Interviewer: How can a helix grip a surface that mixes small and greasy side chains with acidic ones?

Designer: That is the problem posed by this SgcJ/EcaC family oxidoreductase from a Chloroflexota bacterium. Every structure and outcome here is computed, and none has been checked by experiment.

Interviewer: The target sequence is MNHSDAARVTLMNMQTSIDTTHLPSLSRGALDKEASMSTIEQQTEVRAAIEAATRQLIDAFGQRDAAGCASLYTEQGAMLPPSADIARGRQAIQEIWQGIFDAGLTAFRVESLEVESAGDLAYEMGRYTLYAGDNDAADEGKYILIWKREAGQWRIHRDIVNSSRPA

The starting minibinder, our first incumbent, is MSEEEERRELERMLEEARDEILRRIRSPSISPEDRSFVYRALVAIFMLLALVRGGNLEVVRRYLARVAELVEEARRRLRRSQ

Modelled complex:
């Protein structure tokens, strides 16, 4: 039970950008193949969960289901929209999605650029495009999401978007 | 009126509504429920403004009345928080 735990792997990841002298070849492929595979499996599972949740969000958006969109956030989730203050909790998040529907946006796409996880948290950086009707893109930008595991489900805990178009 | 004149007029109207609501939502007495509704209206304004600036006037015309209703309700909620 005393194989390298996730905290040690996390510490090595946190120190890699600053001081590599504390990163000897501690991966003991012969000794702890299962721990290394478990870490890889965790990253794969998190990415798959994030992709699945994103598809659900896009589907709920297409159905104009603001409550469905909000359900993909944690109970204490928050959105940080451009030019407005922080919106906290699922009820406030639902109202934001409803406002997007009220303005005639019909779909969005994302391009996930980067996902990294550590324990019950993950971050994702990406680009988004919002569409109105069948026309060209109405808005485009980039985002950071903090994901958090809540009751066994990966949900959006913090949602920061930044339009790439002039305000 | 030309389409470009319409676009600029819509942009001005939406910018004025946005700026008014942003200034007033800082009231400390607004209830959480009213604040959330004001955010719904504000987000709708931001989206219509993006559409106006992108030239998607057909969509703007179709949704302008709905967003105007949200703005009027937001103003009402902001007034009762004074």
């Amino acid at each position: 039970m005393n194989h390298s735990d996730a905290a040690r792997v996390t510490l090595m990841n946190m120190q890699t950008s600053i001081d590599t002298t504390h990163l000897p070849s501690l991966s003991r492929g012969a000794l702890d193949k299962e721990a290394s595979m478990s870490t890889i499996e965790q990253q794969t599972e998190v990415r798959a969960a994030i992709e699945a949740a994103t598809r659900q969000l896009i589907d709920a958006f297409g159905q104009r289901d603001a409550a469905g969109c909000a359900s993909l956030y944690t109970e204490q989730g928050a959105m940080l929209p451009p030019s407005a203050d922080i919106a906290r909790g699922r009820q406030a998040i639902q109202e934001i999605w409803q406002g997007i529907f009220d303005a005639g946006l019909t779909a969005f796409r994302v391009e996930s650029l980067e996902v990294e996880s550590a324990g019950d948290l993950a971050y994702e950086m990406g680009r988004y495009t919002l569409y109105a009707g069948d026309n060209d893109a109405a808005d485009e930008g980039k985002y950071i999401l903090i994901w958090k595991r809540e009751a066994g489900q990966w949900r959006i805990h913090r949602d920061i978007v930044n339009s790439s178009r002039p305000a | 009126m030309s389409e470009e004149e319409e676009r600029r007029e819509l942009e001005r109207m939406l910018e004025e509504a946005r700026d008014e609501i942003l200034r007033r939502i800082r009231s400390p007495s607004i209830s959480p429920e009213d604040r959330s509704f004001v955010y719904r209206a504000l987000v709708a304004i931001f989206m219509l403004l993006a559409l106006v600036r992108g030239g998607n006037l057909e969509v703007v015309r179709r949704y302008l009345a709905r967003v105007a209703e949200l703005v009027e309700e937001a103003r009402r909620r902001l007034r009762r928080s004074q």

If we swap in F46Y, M47R and A65S, does the binder hold on any differently?

Designer: Yes, it is predicted to lose its hold badly, with no reliable pose. On the binder's second helix, Phe46 originally touches target Ser83, and Met47 meets target Ile100, Ala103 and Leu105. Ala65, on the third helix, has no steady contact. Burying arginine in that greasy patch is a plausible cost, though the mutations aren't separated.

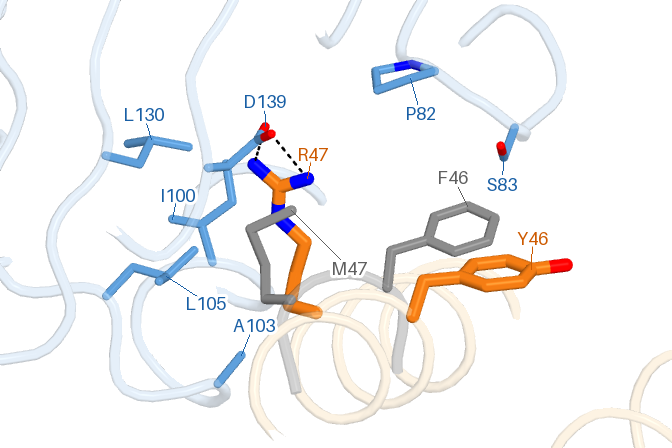
M47R and F46Y near target Ser83, Ile100 and Leu105, with old side chains gray, new ones orange and target residues blue. Throughout, dashed lines are the polar contacts of just the one model drawn; only those that persist from model to model count as bonds in the text.

Interviewer: How do Y39Q and V43I alter the interaction?

Designer: It is greatly diminished in the prediction, leaving no trustworthy placement. Both sit on the second helix, where the incumbent's Tyr39 hydrogen-bonds to the backbone of target Asp85 and Val43 nestles against target Ile96, Gly99 and Ile100. Those contacts don't explain so large a loss.

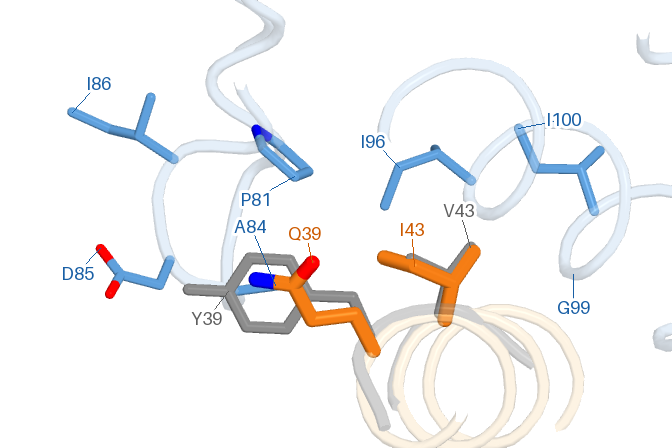
V43I and Y39Q with target Asp85, Ile96 and Ile100.

Interviewer: True or false: R40I with A50G weakens predicted binding.

Designer: True, severely, and no dependable pose remains. The binder's Arg40 forms salt bridges with target Glu95 and Asp102, which isoleucine cannot do. Its Ala50 only grazes target Ala138, but glycine could loosen the second helix, which carries both positions.

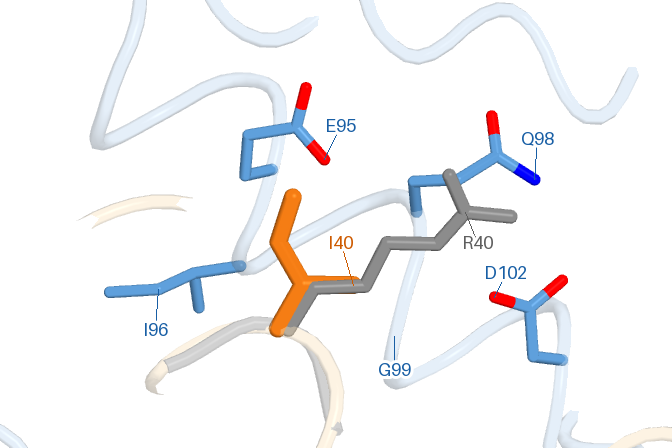
R40I laid onto the earlier pose, near target Glu95 and Asp102.

Interviewer: Do A44L and R53I change the hold?

Designer: Yes, the modelled hold is far poorer, with no settled pose. The binder's Ala44 faces target Gly99, helix against helix, so leucine may not fit. Farther along that binder helix, replacing Arg53 also removes a hydrogen bond to the backbone of target Ala167.

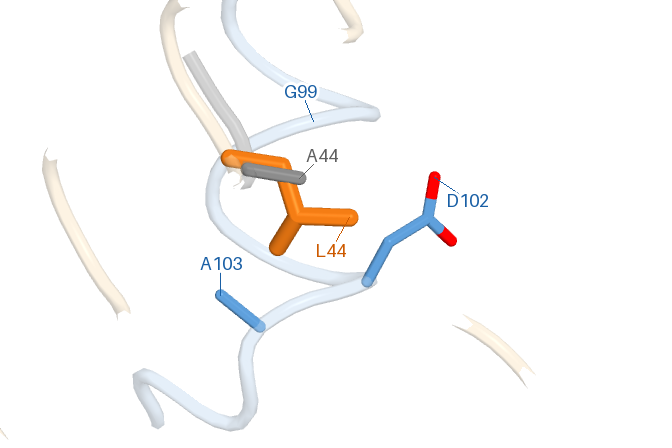
A44L laid onto the earlier pose, beside target Gly99.

Interviewer: What do S36A and F46H do to the interaction?

Designer: They enhance it in the prediction, and this variant becomes the incumbent. Binder Ala36 keeps serine's contacts with target Ala92 and Glu95, and alanine generally suits a helix better. Position 46 shifts from target Ser83 to Pro82, while binder Tyr39 loses its backbone hydrogen bond. The contacts don't clearly account for the gain.

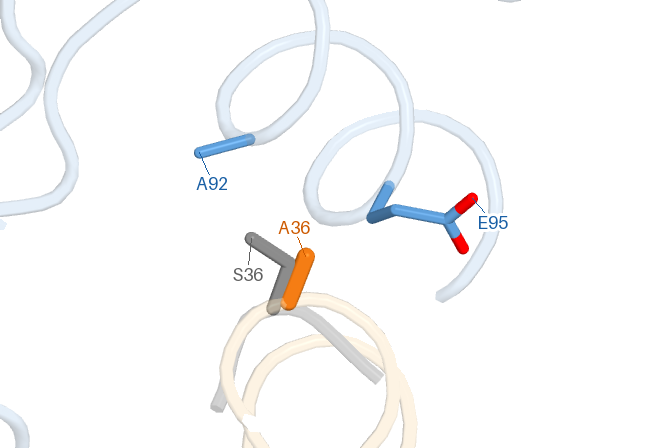
S36A beside target Ala92 and Glu95.

Interviewer: True or false: A44Y with A50M weakens predicted binding.

Designer: True, it becomes far weaker and has no credible pose. A ring replaces the binder's methyl group facing target Gly99, again suggesting crowding, although the longer methionine near target Ala138 may contribute.

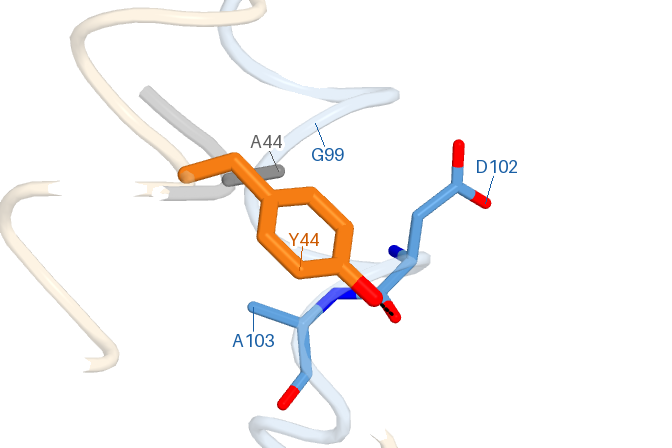
A44Y with target Gly99, Asp102 and Ala103.

Interviewer: Does swapping in L48F and L51I change the hold?

Designer: Not really; it is predicted to be much as before, so the incumbent stays. On the binder's second helix, Phe48 touches target Ala103 just as leucine does. Ile51 keeps target Ala132 but trades Ala138 for Gly104 and Leu105. These positions seem to allow some variety in hydrophobic shape.

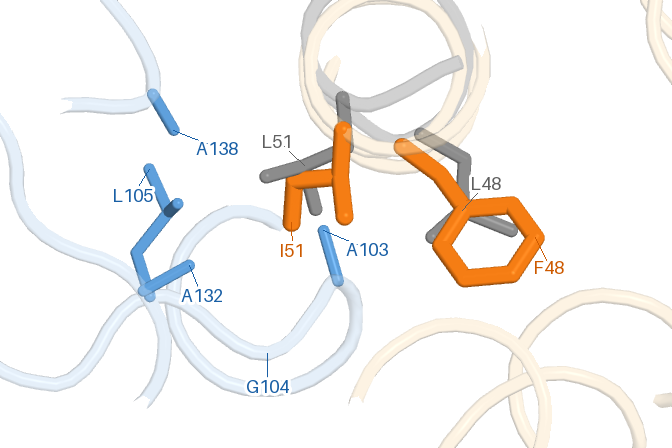
L51I and L48F with target Ala103, Leu105 and Ala132.

Interviewer: How do R40Y and V43Q alter the interaction?

Designer: The computed interaction is sharply diminished, and the placement becomes uncertain. The binder gives up the charge that pairs with target Glu95 and Asp102, and puts an amide where valine meets target Ile96 and Ile100. Either could be costly.

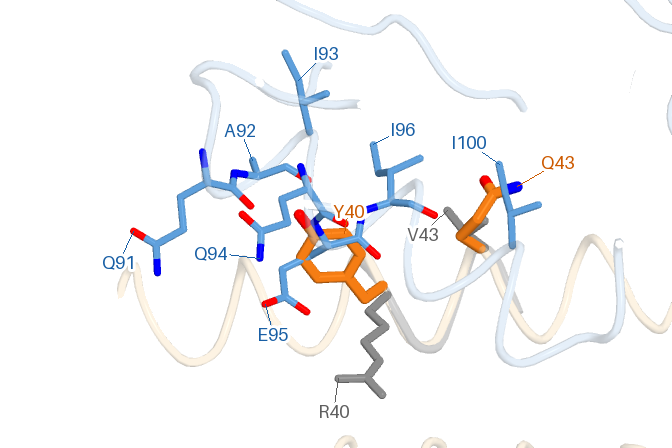
R40Y and V43Q laid onto the earlier pose, near target Glu95, Ile96 and Ile100.

Interviewer: True or false: R40Q with Y63R weakens predicted binding.

Designer: True, by a wide margin, with no convincing pose. Glutamine is polar but cannot replace Arg40's salt bridges, and the binder's third helix loses the Tyr63 ring lying over target Ala103 and Gly104. Losses with isoleucine, tyrosine and glutamine suggest that arginine matters, though each comes with a second mutation.

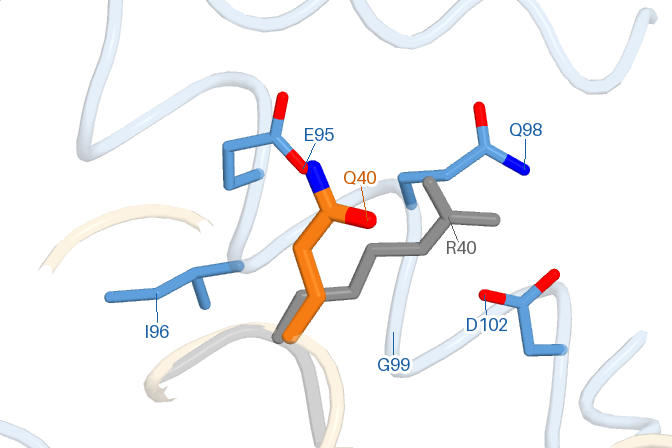
R40Q laid onto the earlier pose, near target Glu95 and Asp102.

Interviewer: With M47L and A50Q, does the binder hold on differently?

Designer: Yes, it is predicted to hold on better, and both mutations carry forward. Binder Leu47 keeps methionine's partners, target Ile100, Ala103 and Leu105, with a less flexible side chain. Gln50 reaches past target Ala138 to brush the polar Asp139 and Ser163. Binder Arg66 also gains a salt bridge to target Asp102 and is no longer close to the like-charged target Arg64. The gain may be shared among these changes.

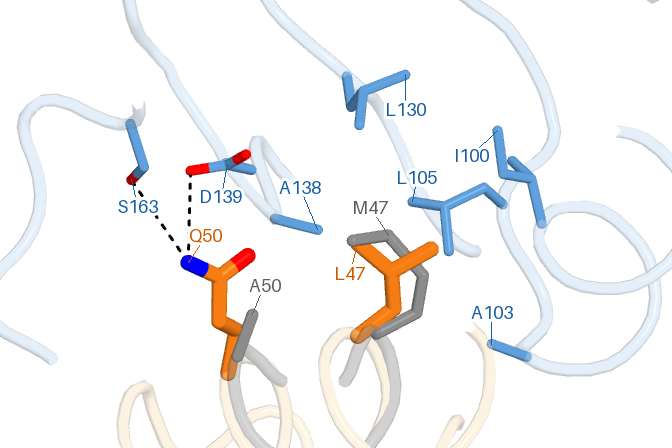
M47L and A50Q with target Ile100, Leu105, Asp139 and Ser163.

Interviewer: What do A44R and Q50L do to the interaction?

Designer: They diminish it heavily in the prediction, and no firm pose emerges. Arginine, like leucine and tyrosine, may be too large opposite target Gly99. Binder Leu50 also offers no hydrogen bonding to target Asp139 or Ser163, so the cause isn't isolated.

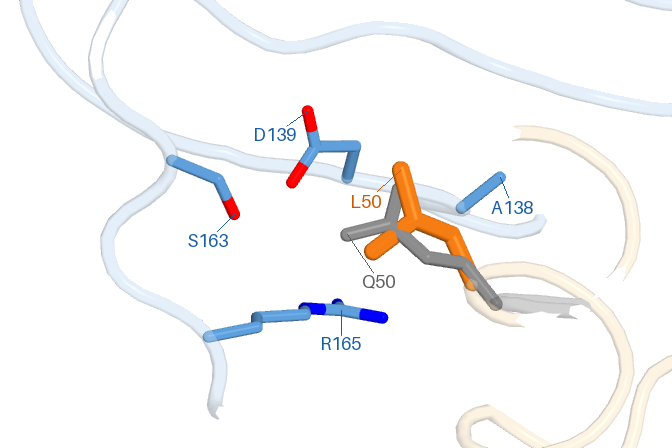
Q50L near target Asp139, Ser163 and Arg165.

Interviewer: True or false: A36M, Y39Q and L47Y together weaken predicted binding.

Designer: False, it becomes stronger, and this variant takes over as incumbent. Binder Tyr47 keeps target Ile100 and Leu105, gives up Ala103 and reaches Pro82 and Leu130, so its ring plausibly fills the hydrophobic patch more fully. Binder Met36 keeps target Ala92 and exchanges Glu95 for Gln91. Binder Gln39 keeps target Ala84 and Asp85 and restores the hydrogen bond to the Asp85 backbone. No one mutation can claim the credit, but Y39Q evidently can work, despite its earlier showing alongside V43I.

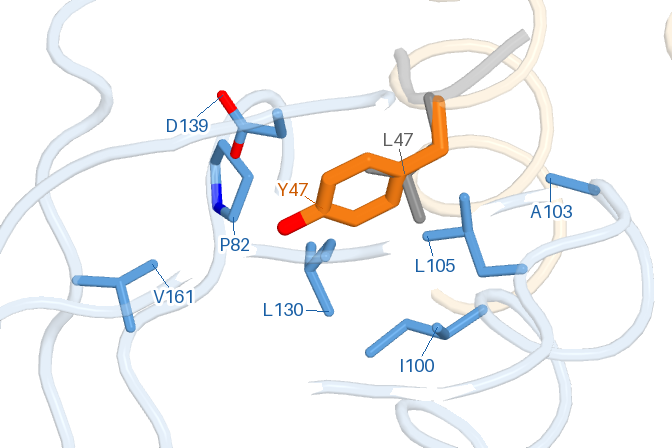
L47Y among target Pro82, Ile100, Leu105 and Leu130.

Interviewer: Do S29G and H46Y change the hold?

Designer: Not really; the modelled hold is about the same, and neither is kept. Position 29 lies in a binder loop and makes no steady contact either way. Tyr46 rests on target Pro82 and Ser83 as the incumbent's histidine does, but without its hydrogen bond to Ser83. That bond appears dispensable.

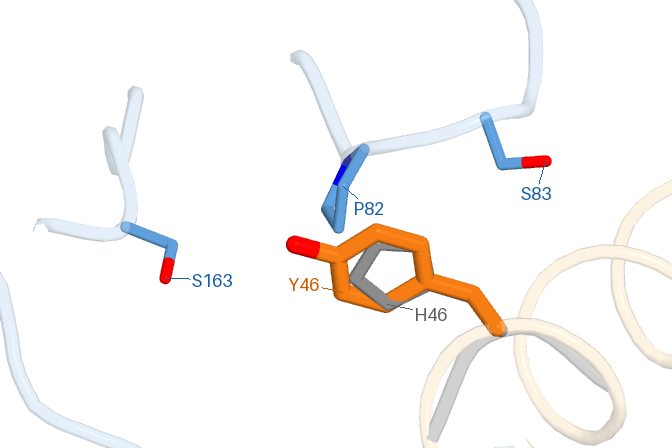
H46Y beside target Pro82 and Ser83.

Interviewer: How do N56D and V59R alter the interaction?

Designer: They leave it essentially unaltered in the prediction, so the incumbent stands. In a binder loop, Asp56 loses asparagine's faint contact with target Asp136 and Ala137, perhaps through charge repulsion. On the third helix, Arg59 retains valine's contact with target Ala132 and adds a hydrogen bond to the backbone of target Gly104, for no net benefit.

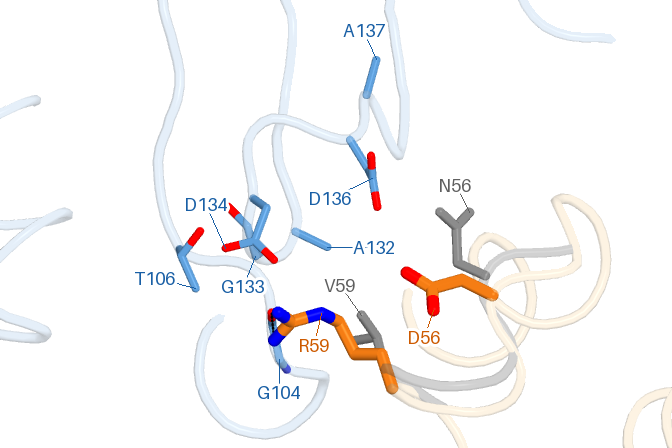
V59R and N56D near target Gly104, Ala132 and Asp136.

Interviewer: True or false: L42M with V43I weakens predicted binding.

Designer: False; it barely shifts, and the incumbent remains. On the binder's second helix, position 42 moves from target Ala84 to Ser83. Ile43 keeps valine's contacts with target Pro81, Ile96, Gly99 and Ile100, and adds Ala84. Both halves of the Y39Q and V43I pair are thus tolerated in other settings, so that loss may reflect their combination or the starting sequence.

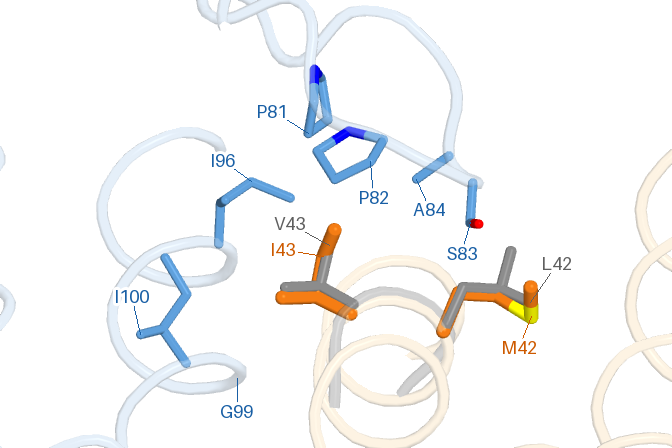
V43I and L42M with target Ser83, Ala84, Ile96 and Ile100.

Interviewer: Which design comes out best?

Designer: The one carrying S36M, Y39Q, F46H, M47Y and A50Q relative to the start. It is predicted to bind far better, with a confidently modelled interface.

Its sequence is MSEEEERRELERMLEEARDEILRRIRSPSISPEDRMFVQRALVAIHYLLQLVRGGNLEVVRRYLARVAELVEEARRRLRRSQ

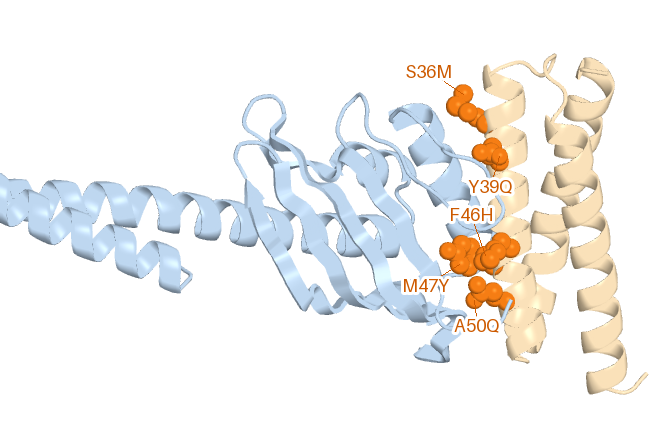
The final complex, with the target pale blue, the binder pale orange and side chains that differ from the start as orange spheres.

Interviewer: What does this target want from a binder?

Designer: The predictions favor a second helix with arginine at 40 for target Glu95 and Asp102, valine or isoleucine at 43 against target Ile96 and Ile100, and alanine at 44 opposite target Gly99. At 47 they favor a large, uncharged side chain, with tyrosine spanning target Pro82 to Leu130 in the best design.

Around that core, the binder has Met36 on target Ala92, Gln39 bonding to the backbone of target Asp85, a ring at 46 against target Pro82, Gln50 beside target Asp139 and a hydrophobic residue at 51 on target Ala132. Its third helix adds Tyr63 over target Ala103 and Arg66 paired with target Asp102.

The predictions argue against losing the charge at 40, adding bulk at 44, or placing an amide at 43 or a charge at 47. Each warning is an inference from mutations made in combination.